# Designing a minibinder against AcuB

The target is the acetoin utilization protein AcuB from Gammaproteobacteria.

Target sequence: MHVANIMTKKVHTVAPEDCLSTLNDIFLNVTYRHLLVEKHGRLVGVISDRDTLKHLSPFIGQQLERKEDRNQLNLKVSDIMSTRLITVDPETLIDSASILLLENNISCLPVIKGDMKIDGILSWKDILQYHVYGEDKLQALS

Starting minibinder: SDFDYFSADDFDEELKELFEILESKVEKAKKDKGGKSSKKSKFSSRSLKIVMQFLEKMMKFLQ

This is the structural model for those sequences.
Amino acid sequence: MHVANIMTKKVHTVAPEDCLSTLNDIFLNVTYRHLLVEKHGRLVGVISDRDTLKHLSPFIGQQLERKEDRNQLNLKVSDIMSTRLITVDPETLIDSASILLLENNISCLPVIKGDMKIDGILSWKDILQYHVYGEDKLQALS
Amino acid sequence: SDFDYFSADDFDEELKELFEILESKVEKAKKDKGGKSSKKSKFSSRSLKIVMQFLEKMMKFLQ
Repeated sequence: MHVANIMTKKVHTVAPEDCLSTLNDIFLNVTYRHLLVEKHGRLVGVISDRDTLKHLSPFIGQQLERKEDRNQLNLKVSDIMSTRLITVDPETLIDSASILLLENNISCLPVIKGDMKIDGILSWKDILQYHVYGEDKLQALS
Repeated sequence: SDFDYFSADDFDEELKELFEILESKVEKAKKDKGGKSSKKSKFSSRSLKIVMQFLEKMMKFLQ
């Protein structure tokens, strides 16, 4: 069983020049915790809601907000994204991808074709769903 | 690393349900290795070890 069989294929991407305020608005309105950063059709970074939150002042949008607080929202995705990427290809075995997640203490893997083209994203939730439901579906058919 | 591995904030109700179901499957697989059962384990030894390591890490982030 390969990563392509269980991965999330619809991946929301952002640009390196997008502002942190744009990411904050996105993460407030969705349930997923990671965004892939794409430039010219190629993966260039990964950013999480936690990376975004680490750079936000608790005073943003409040009466005590300072100009320095507002300037943090003007930071760009490229200023805080992860550029040391750990990726897999669509034919990577699920167990191999699971080991990569464990060994590197990360929660998701971008799935990449040639020239860093994004094919999907694999999360621990996708892996858990596979282990819980994949074999049960096979048993129901036999 | 810029990635957090897991935290309590990442744990939604659906992931909790999946975790509980999978924990039960892992316990059944452990019994199949240690005793006689009418059902075969659905995990290879490698897959079982990997899943157990993941579950142990998840339990440390849950309260």

All structures here are predicted, and the binding outcomes are computed from them rather than measured.

## The binder's opening loop and first helix

Q: Does the binder variant Asp2Ser+Leu22Ala weaken or strengthen binding to the target?

A: Neither; predicted binding is steady, so the starting design remains the baseline for comparison. Loop residue Asp2 has no stable contact, whereas serine rests against target Ser82. In the first helix, Leu22 packs against target His131 and Val132, but alanine only grazes Leu128 and Val132. Full packing there seems dispensable, unless the serine compensates.

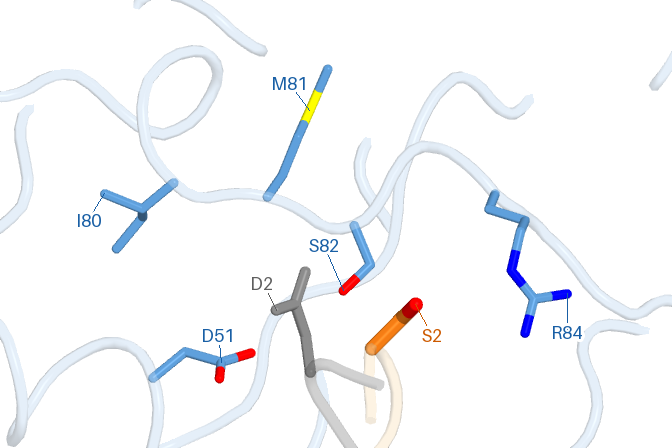
Asp2Ser near target Ser82 and Arg84, with the old side chain gray, the new one orange and target residues blue. The close-ups each come from a single predicted structure, whose polar contacts are dashed; the text follows the consensus of the predictions, so the two can differ.

Q: After Asp2Glu+Ser7Glu+Leu18Trp, does the binder bind more or less avidly?

A: Far less avidly, the prediction suggests, and no reliable binding arrangement emerges. In the baseline, binder Ser7 hydrogen-bonds to target Arg50, and Leu18 nestles among target Leu128, Gln129, Val132 and Tyr133. Tryptophan may be too bulky there, though the two longer acidic side chains could also contribute.

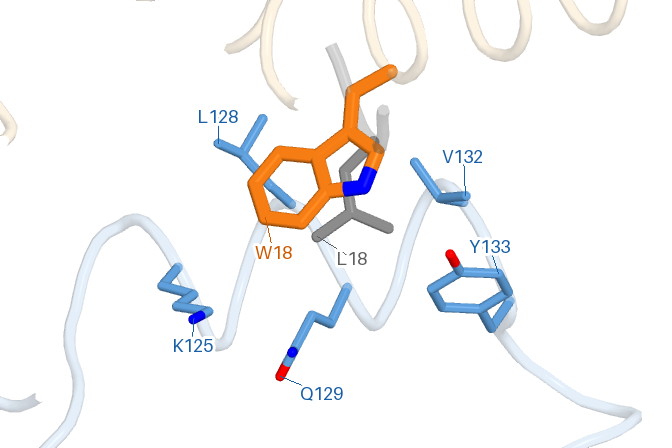
Leu18Trp beside target Leu128, Gln129, Val132 and Tyr133.

Q: Assume Lys25Val+Phe43Ser is introduced. Is binding predicted to drop?

A: Yes, steeply, leaving the binder's placement uncertain. Lys25 normally leans on target Val132, and Phe43, in the loop between the binder's helices, on target His131. Both replacements are smaller and plausibly fall short of these neighbors.

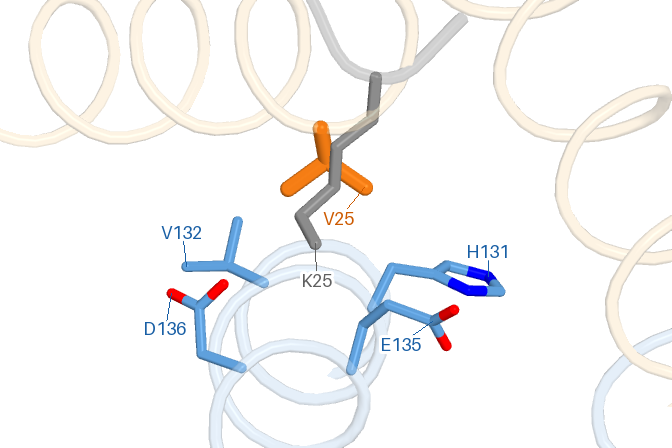
Lys25Val near target His131 and Val132.

Q: True or false: relative to the baseline, Tyr5Ser+Asp10Glu+Leu22Ile+Lys57Ser would favor binding.

A: False; it is predicted to disfavor binding, and the new contacts are uncertain. Binder Asp10 forms salt bridges with target Arg33 and Arg50, while Lys57 hydrogen-bonds to target Asn105 and the Leu102 backbone. Glutamate keeps the charge but alters the reach, and serine is much shorter than lysine. Tyr5, with little contact, and the well-packed Leu22 change too, so no single cause stands out.

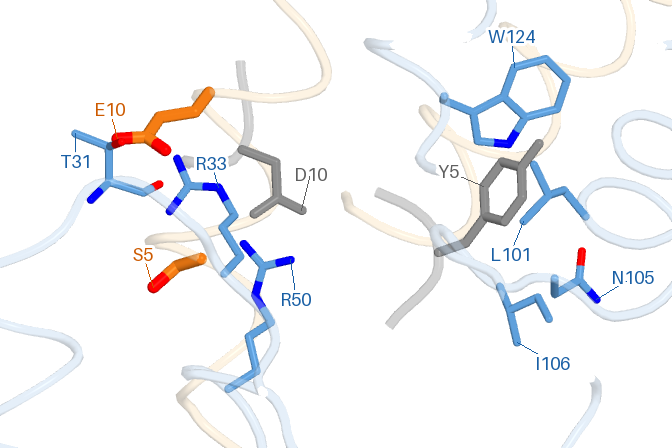
Tyr5Ser and Asp10Glu laid onto the baseline pose, near target Arg33, Arg50 and Asn105.

## The second helix and the patch around target Trp124

Q: Does Ser47Thr+Phe54Met favor binding or disfavor it?

A: It strongly favors predicted binding and becomes the baseline. Both positions lie in the second helix. Threonine keeps serine's hydrogen bond to target Asp95 and adds packing against it. Phe54 touches target Trp124 and Leu128, whereas methionine reaches Leu102, Trp124 and Ile127.

A flexible chain may fit this hydrophobic patch better than a rigid ring, though the substitutions share the credit. Binder Lys57 and Met58 also settle against Trp124, and Phe6 gains a backbone hydrogen bond with target Asn105.

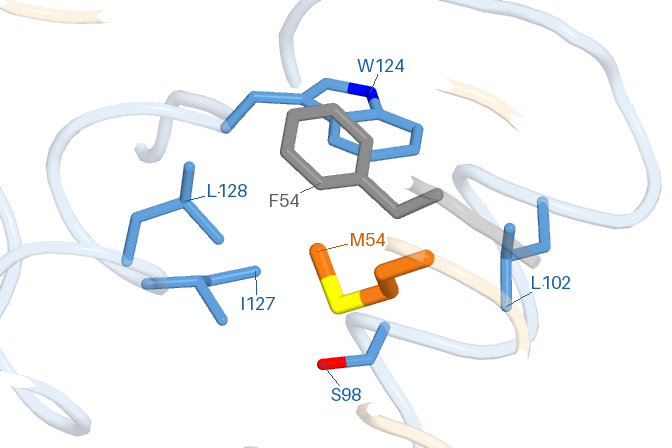
Phe54Met among target Leu102, Trp124, Ile127 and Leu128.

## The opening loop and the contacts around target Val132

Q: Does Phe3Ala+Tyr5Glu+Asp9Glu weaken or strengthen binding?

A: Neither in the prediction, so the baseline stays. Alanine gives up Phe3's packing on target Val46, Leu85 and Ile106, but its backbone hydrogen-bonds to Arg50. Glu5 replaces tyrosine's packing on target Asn105 with a hydrogen bond, and Glu9 adds a salt bridge with target Arg33. Polar gains may offset the hydrophobic loss.

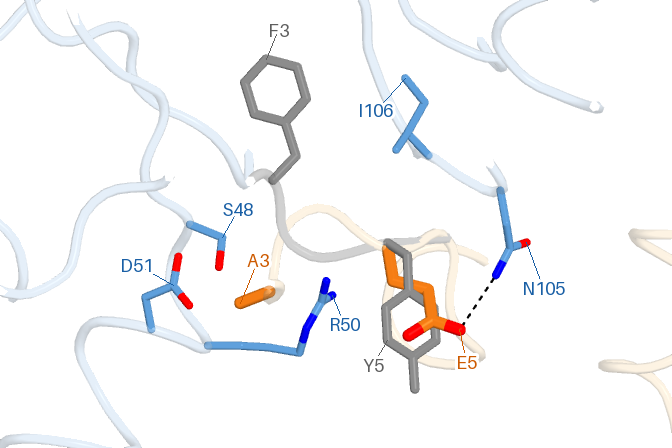
Phe3Ala and Tyr5Glu near target Arg50, Asn105 and Ile106, with the old binder laid onto the new pose.

Q: After Asp2Ser+Phe6Thr+Asp9Gln+Glu14Tyr, is binding more or less avid?

A: Less avid in the model, and the binder shifts. Thr6 loses phenylalanine's backbone bond to target Asn105 and its packing on Ile106, Ser107 and Trp124. Ser2 and Gln9 make no lasting contact. Tyr14 rests on target Gln129 but lacks glutamate's salt bridge with Lys125. The loop may need a larger hydrophobic anchor at position 6.

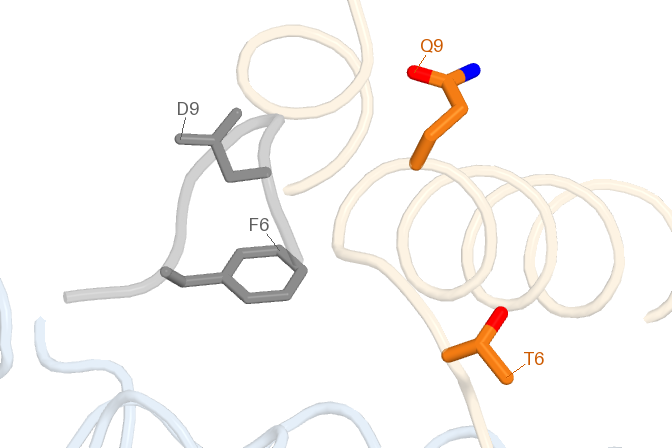
Phe6Thr and Asp9Gln, with the old binder laid onto the new pose and no target residue close enough to draw.

Q: Suppose we introduce Asp4Trp+Ile21Val+Lys25Glu+Gln53Asn. Is binding predicted to drop?

A: Yes, sharply, with no dependable model of the complex. Tryptophan cannot reproduce binder Asp4's salt bridge with target Arg50. The other substitutions shorten side chains that touch the target, Ile21 and Lys25 at Val132 and Gln53 at Leu102. Any of these losses could matter.

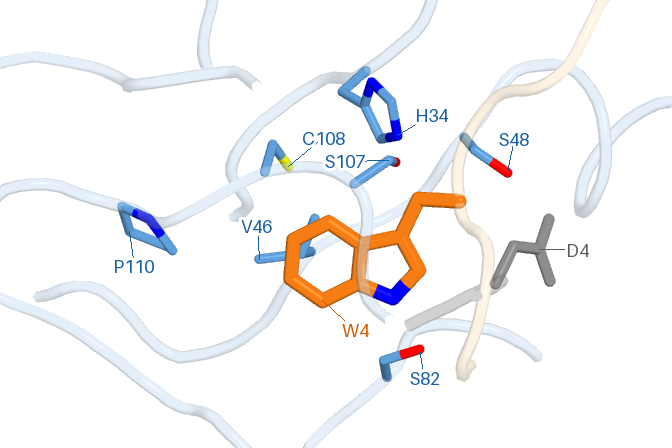
Asp4Trp near target His34, Val46 and Ser48.

Q: True or false: Phe6Met+Lys25Gln+Gln53Arg+Phe61Ile would favor binding over the baseline.

A: True, according to the prediction, and this variant becomes the baseline. Met6 preserves phenylalanine's contacts, Arg53 still packs on target Leu102, and position 61 still has no stable contact. Where Lys25 packs on target Val132, glutamine hydrogen-bonds to its backbone. Binder Leu22 also gains contact with target Leu128. These additions could explain the gain, but no substitution is tested alone.

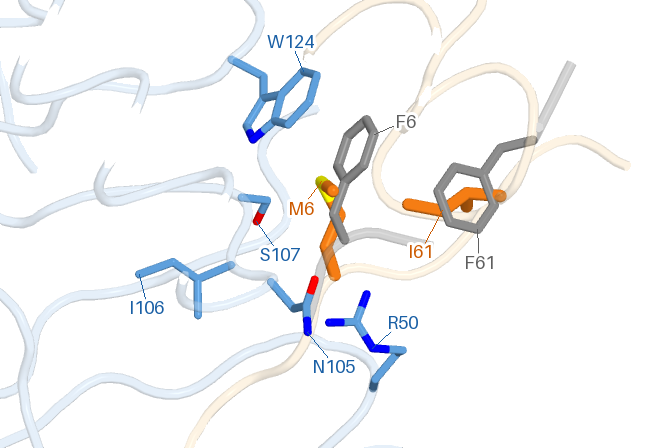
Phe6Met and Phe61Ile, with target Asn105, Ile106, Ser107 and Trp124.

Q: Does Phe19Met+Gln25Met favor binding or disfavor it?

A: It heavily disfavors predicted binding, and no convincing arrangement is found. Methionine lacks the amide that lets Gln25 bond to the backbone of target Val132. Binder Phe19 only brushes target Leu128, although its ring might support the binder's own fold.

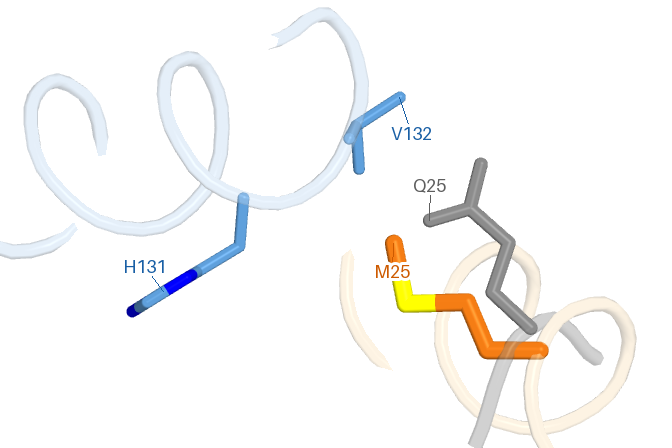
Gln25Met laid onto the baseline pose, beside target His131 and Val132.

Q: Does Leu22Phe+Gln25Glu+Arg46Ile weaken or strengthen binding?

A: It weakens predicted binding greatly. Phe22 keeps leucine's contacts with target Leu128 and His131 but loses Val132, and Glu25 loses its hold on the target. A charged carboxylate cannot donate a hydrogen bond as glutamine does, and nearby target Glu135 and Asp136 may repel it. Position 46 remains marginal.

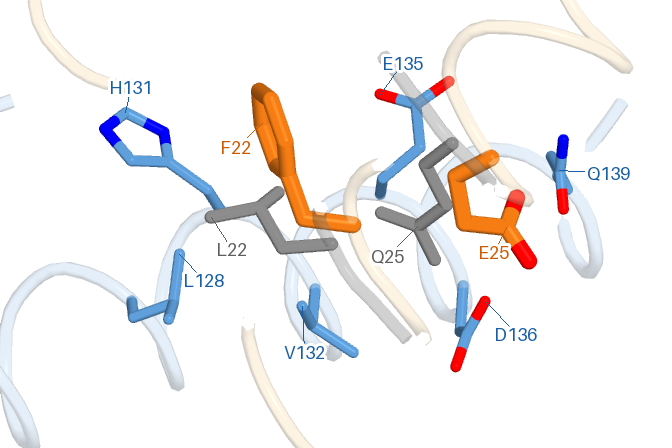
Leu22Phe and Gln25Glu near target His131, Val132, Glu135 and Asp136.

Q: After Met6Leu+Glu14Lys+Arg46His, does the binder bind more or less avidly?

A: Apparently neither; computed binding looks unchanged, and the baseline stands. Leu6 retains methionine's contacts, suggesting that several sizeable hydrophobic residues fit. Lys14 forfeits glutamate's salt bridge with target Lys125 and hydrogen bond to Gln129, while His46 packs on target Asp95, which arginine only skims. That salt bridge seems expendable in this combination.

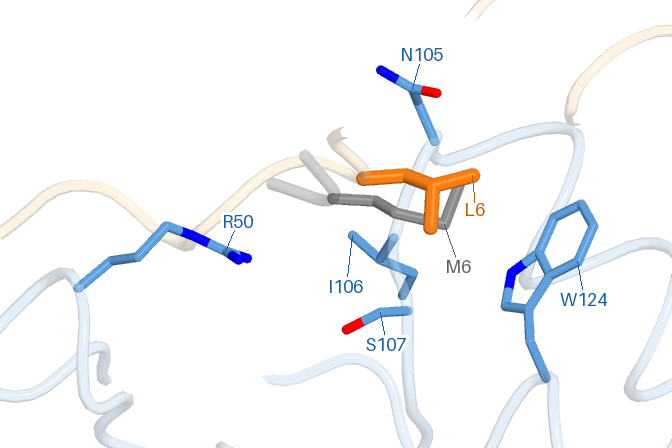
Met6Leu beside target Asn105, Ile106, Ser107 and Trp124.

## Polar and hydrophobic contacts across the loops and helices

Q: Assume Ser1Trp+Asp4Leu+Lys42Met+Lys57Phe is introduced. Is binding predicted to drop?

A: Yes, it is predicted to drop. Trp1 swaps a hydrogen bond to target Met81 for packing on Arg84. Leu4 gains packing and a backbone bond to target Ser107, but loses aspartate's bonds to His34, Ser48 and Arg50. Met42 drops lysine's hydrogen bonds to the backbone of target His131 and Val132, and Phe57 drops the one to Asn105. Extra hydrophobic contact apparently fails to repay these polar losses.

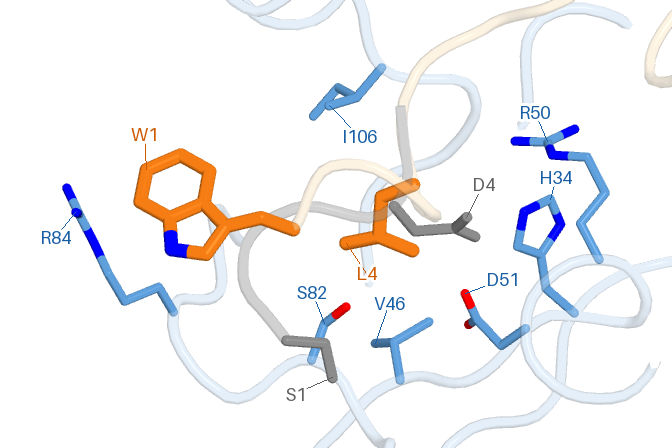
Asp4Leu and Ser1Trp near target His34, Val46, Arg50 and Arg84.

Q: True or false: Asp2Met+Ile21Phe+Leu22Tyr would favor binding over the baseline.

A: False; predicted binding is far poorer, with the binder's position unresolved. Ile21 and Leu22 both pack against target Val132, and two aromatic rings may crowd it. Position 2, whose backbone bonds to target Ser82 in the baseline, also loses its charge.

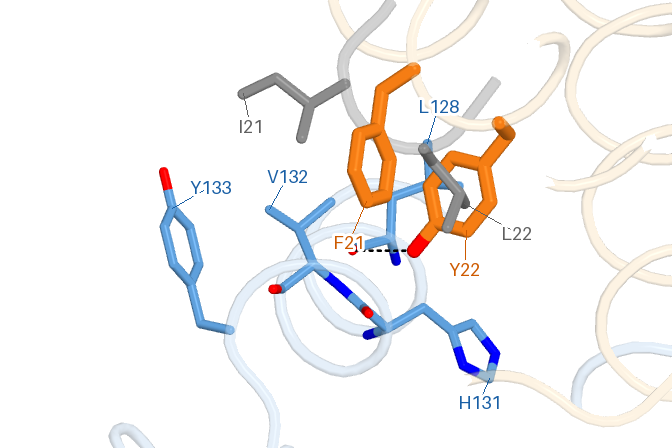
Leu22Tyr and Ile21Phe near target Leu128, His131 and Val132.

Q: Does Tyr5Phe+Phe19Ala+Val51Ile+Met54Val favor binding or disfavor it?

A: The prediction is that it disfavors binding. Val54 keeps target Leu102 and Trp124 but misses Ile127, perhaps because it is shorter than methionine. Position 5 trades a backbone bond with target Arg50 for one with Asn105. Positions 19 and 51 keep their contacts, but binder Phe43 loses target His131, so the cost may be spread out.

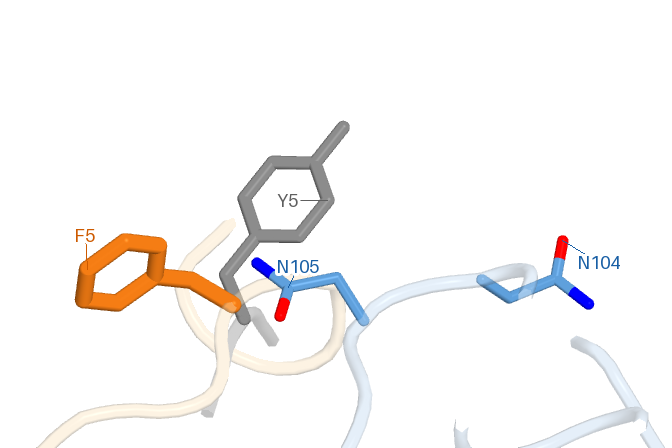
Tyr5Phe beside target Asn104 and Asn105.

Q: Does Tyr5Glu+Ser7Thr+Leu15Asp weaken or strengthen binding?

A: It strengthens predicted binding and is carried forward. Glu5 keeps tyrosine's contacts and adds a hydrogen bond to target Asn105, while Thr7 engages target Arg50 as serine does. In the first helix, Asp15 gives up leucine's packing on target Trp124 and Leu128 but forms a salt bridge with Lys125. These polar additions may help, although Tyr5Glu also appears in an earlier neutral variant and cannot be credited alone.

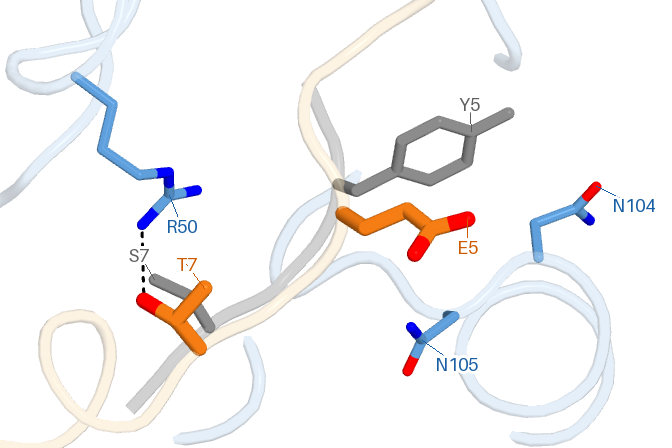
Tyr5Glu and Ser7Thr near target Arg50 and Asn105.

## The whole interface

This last variant is the best overall, with a confidently modelled interface and far better predicted binding than the start. It carries Tyr5Glu+Phe6Met+Ser7Thr+Leu15Asp+Lys25Gln+Ser47Thr+Gln53Arg+Phe54Met+Phe61Ile.

Final minibinder: SDFDEMTADDFDEEDKELFEILESQVEKAKKDKGGKSSKKSKFSSRTLKIVMRMLEKMMKILQ

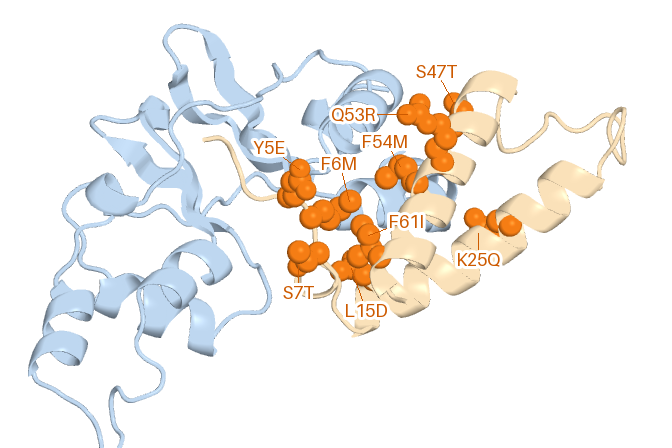
The final complex, with the target pale blue, the binder pale orange and side chains that differ from the start as orange spheres.

The predictions favor a hydrophobic center with polar edges, though every substitution is judged in combination. Around target Trp124, they favor methionine at binder position 54 and methionine, leucine or phenylalanine at 6. Aliphatic residues at binder 18, 21 and 22 suit the surface around target Val132, with Phe43 against His131.

At the edges, they favor acidic binder residues at 4 and 10 for target Arg50, and at 12 and 15 for Lys125. Hydrogen bonds come from binder Thr7 to target Arg50, Thr47 to Asp95, Glu5 and Lys57 to Asn105, and Gln25 and Lys42 to the backbone at Val132.

The predictions argue against combinations that put aromatic rings at binder 18, 21 or 22, short side chains at 6 or 54, glutamate at 25, or hydrophobic residues at 4, 25, 42 or 57.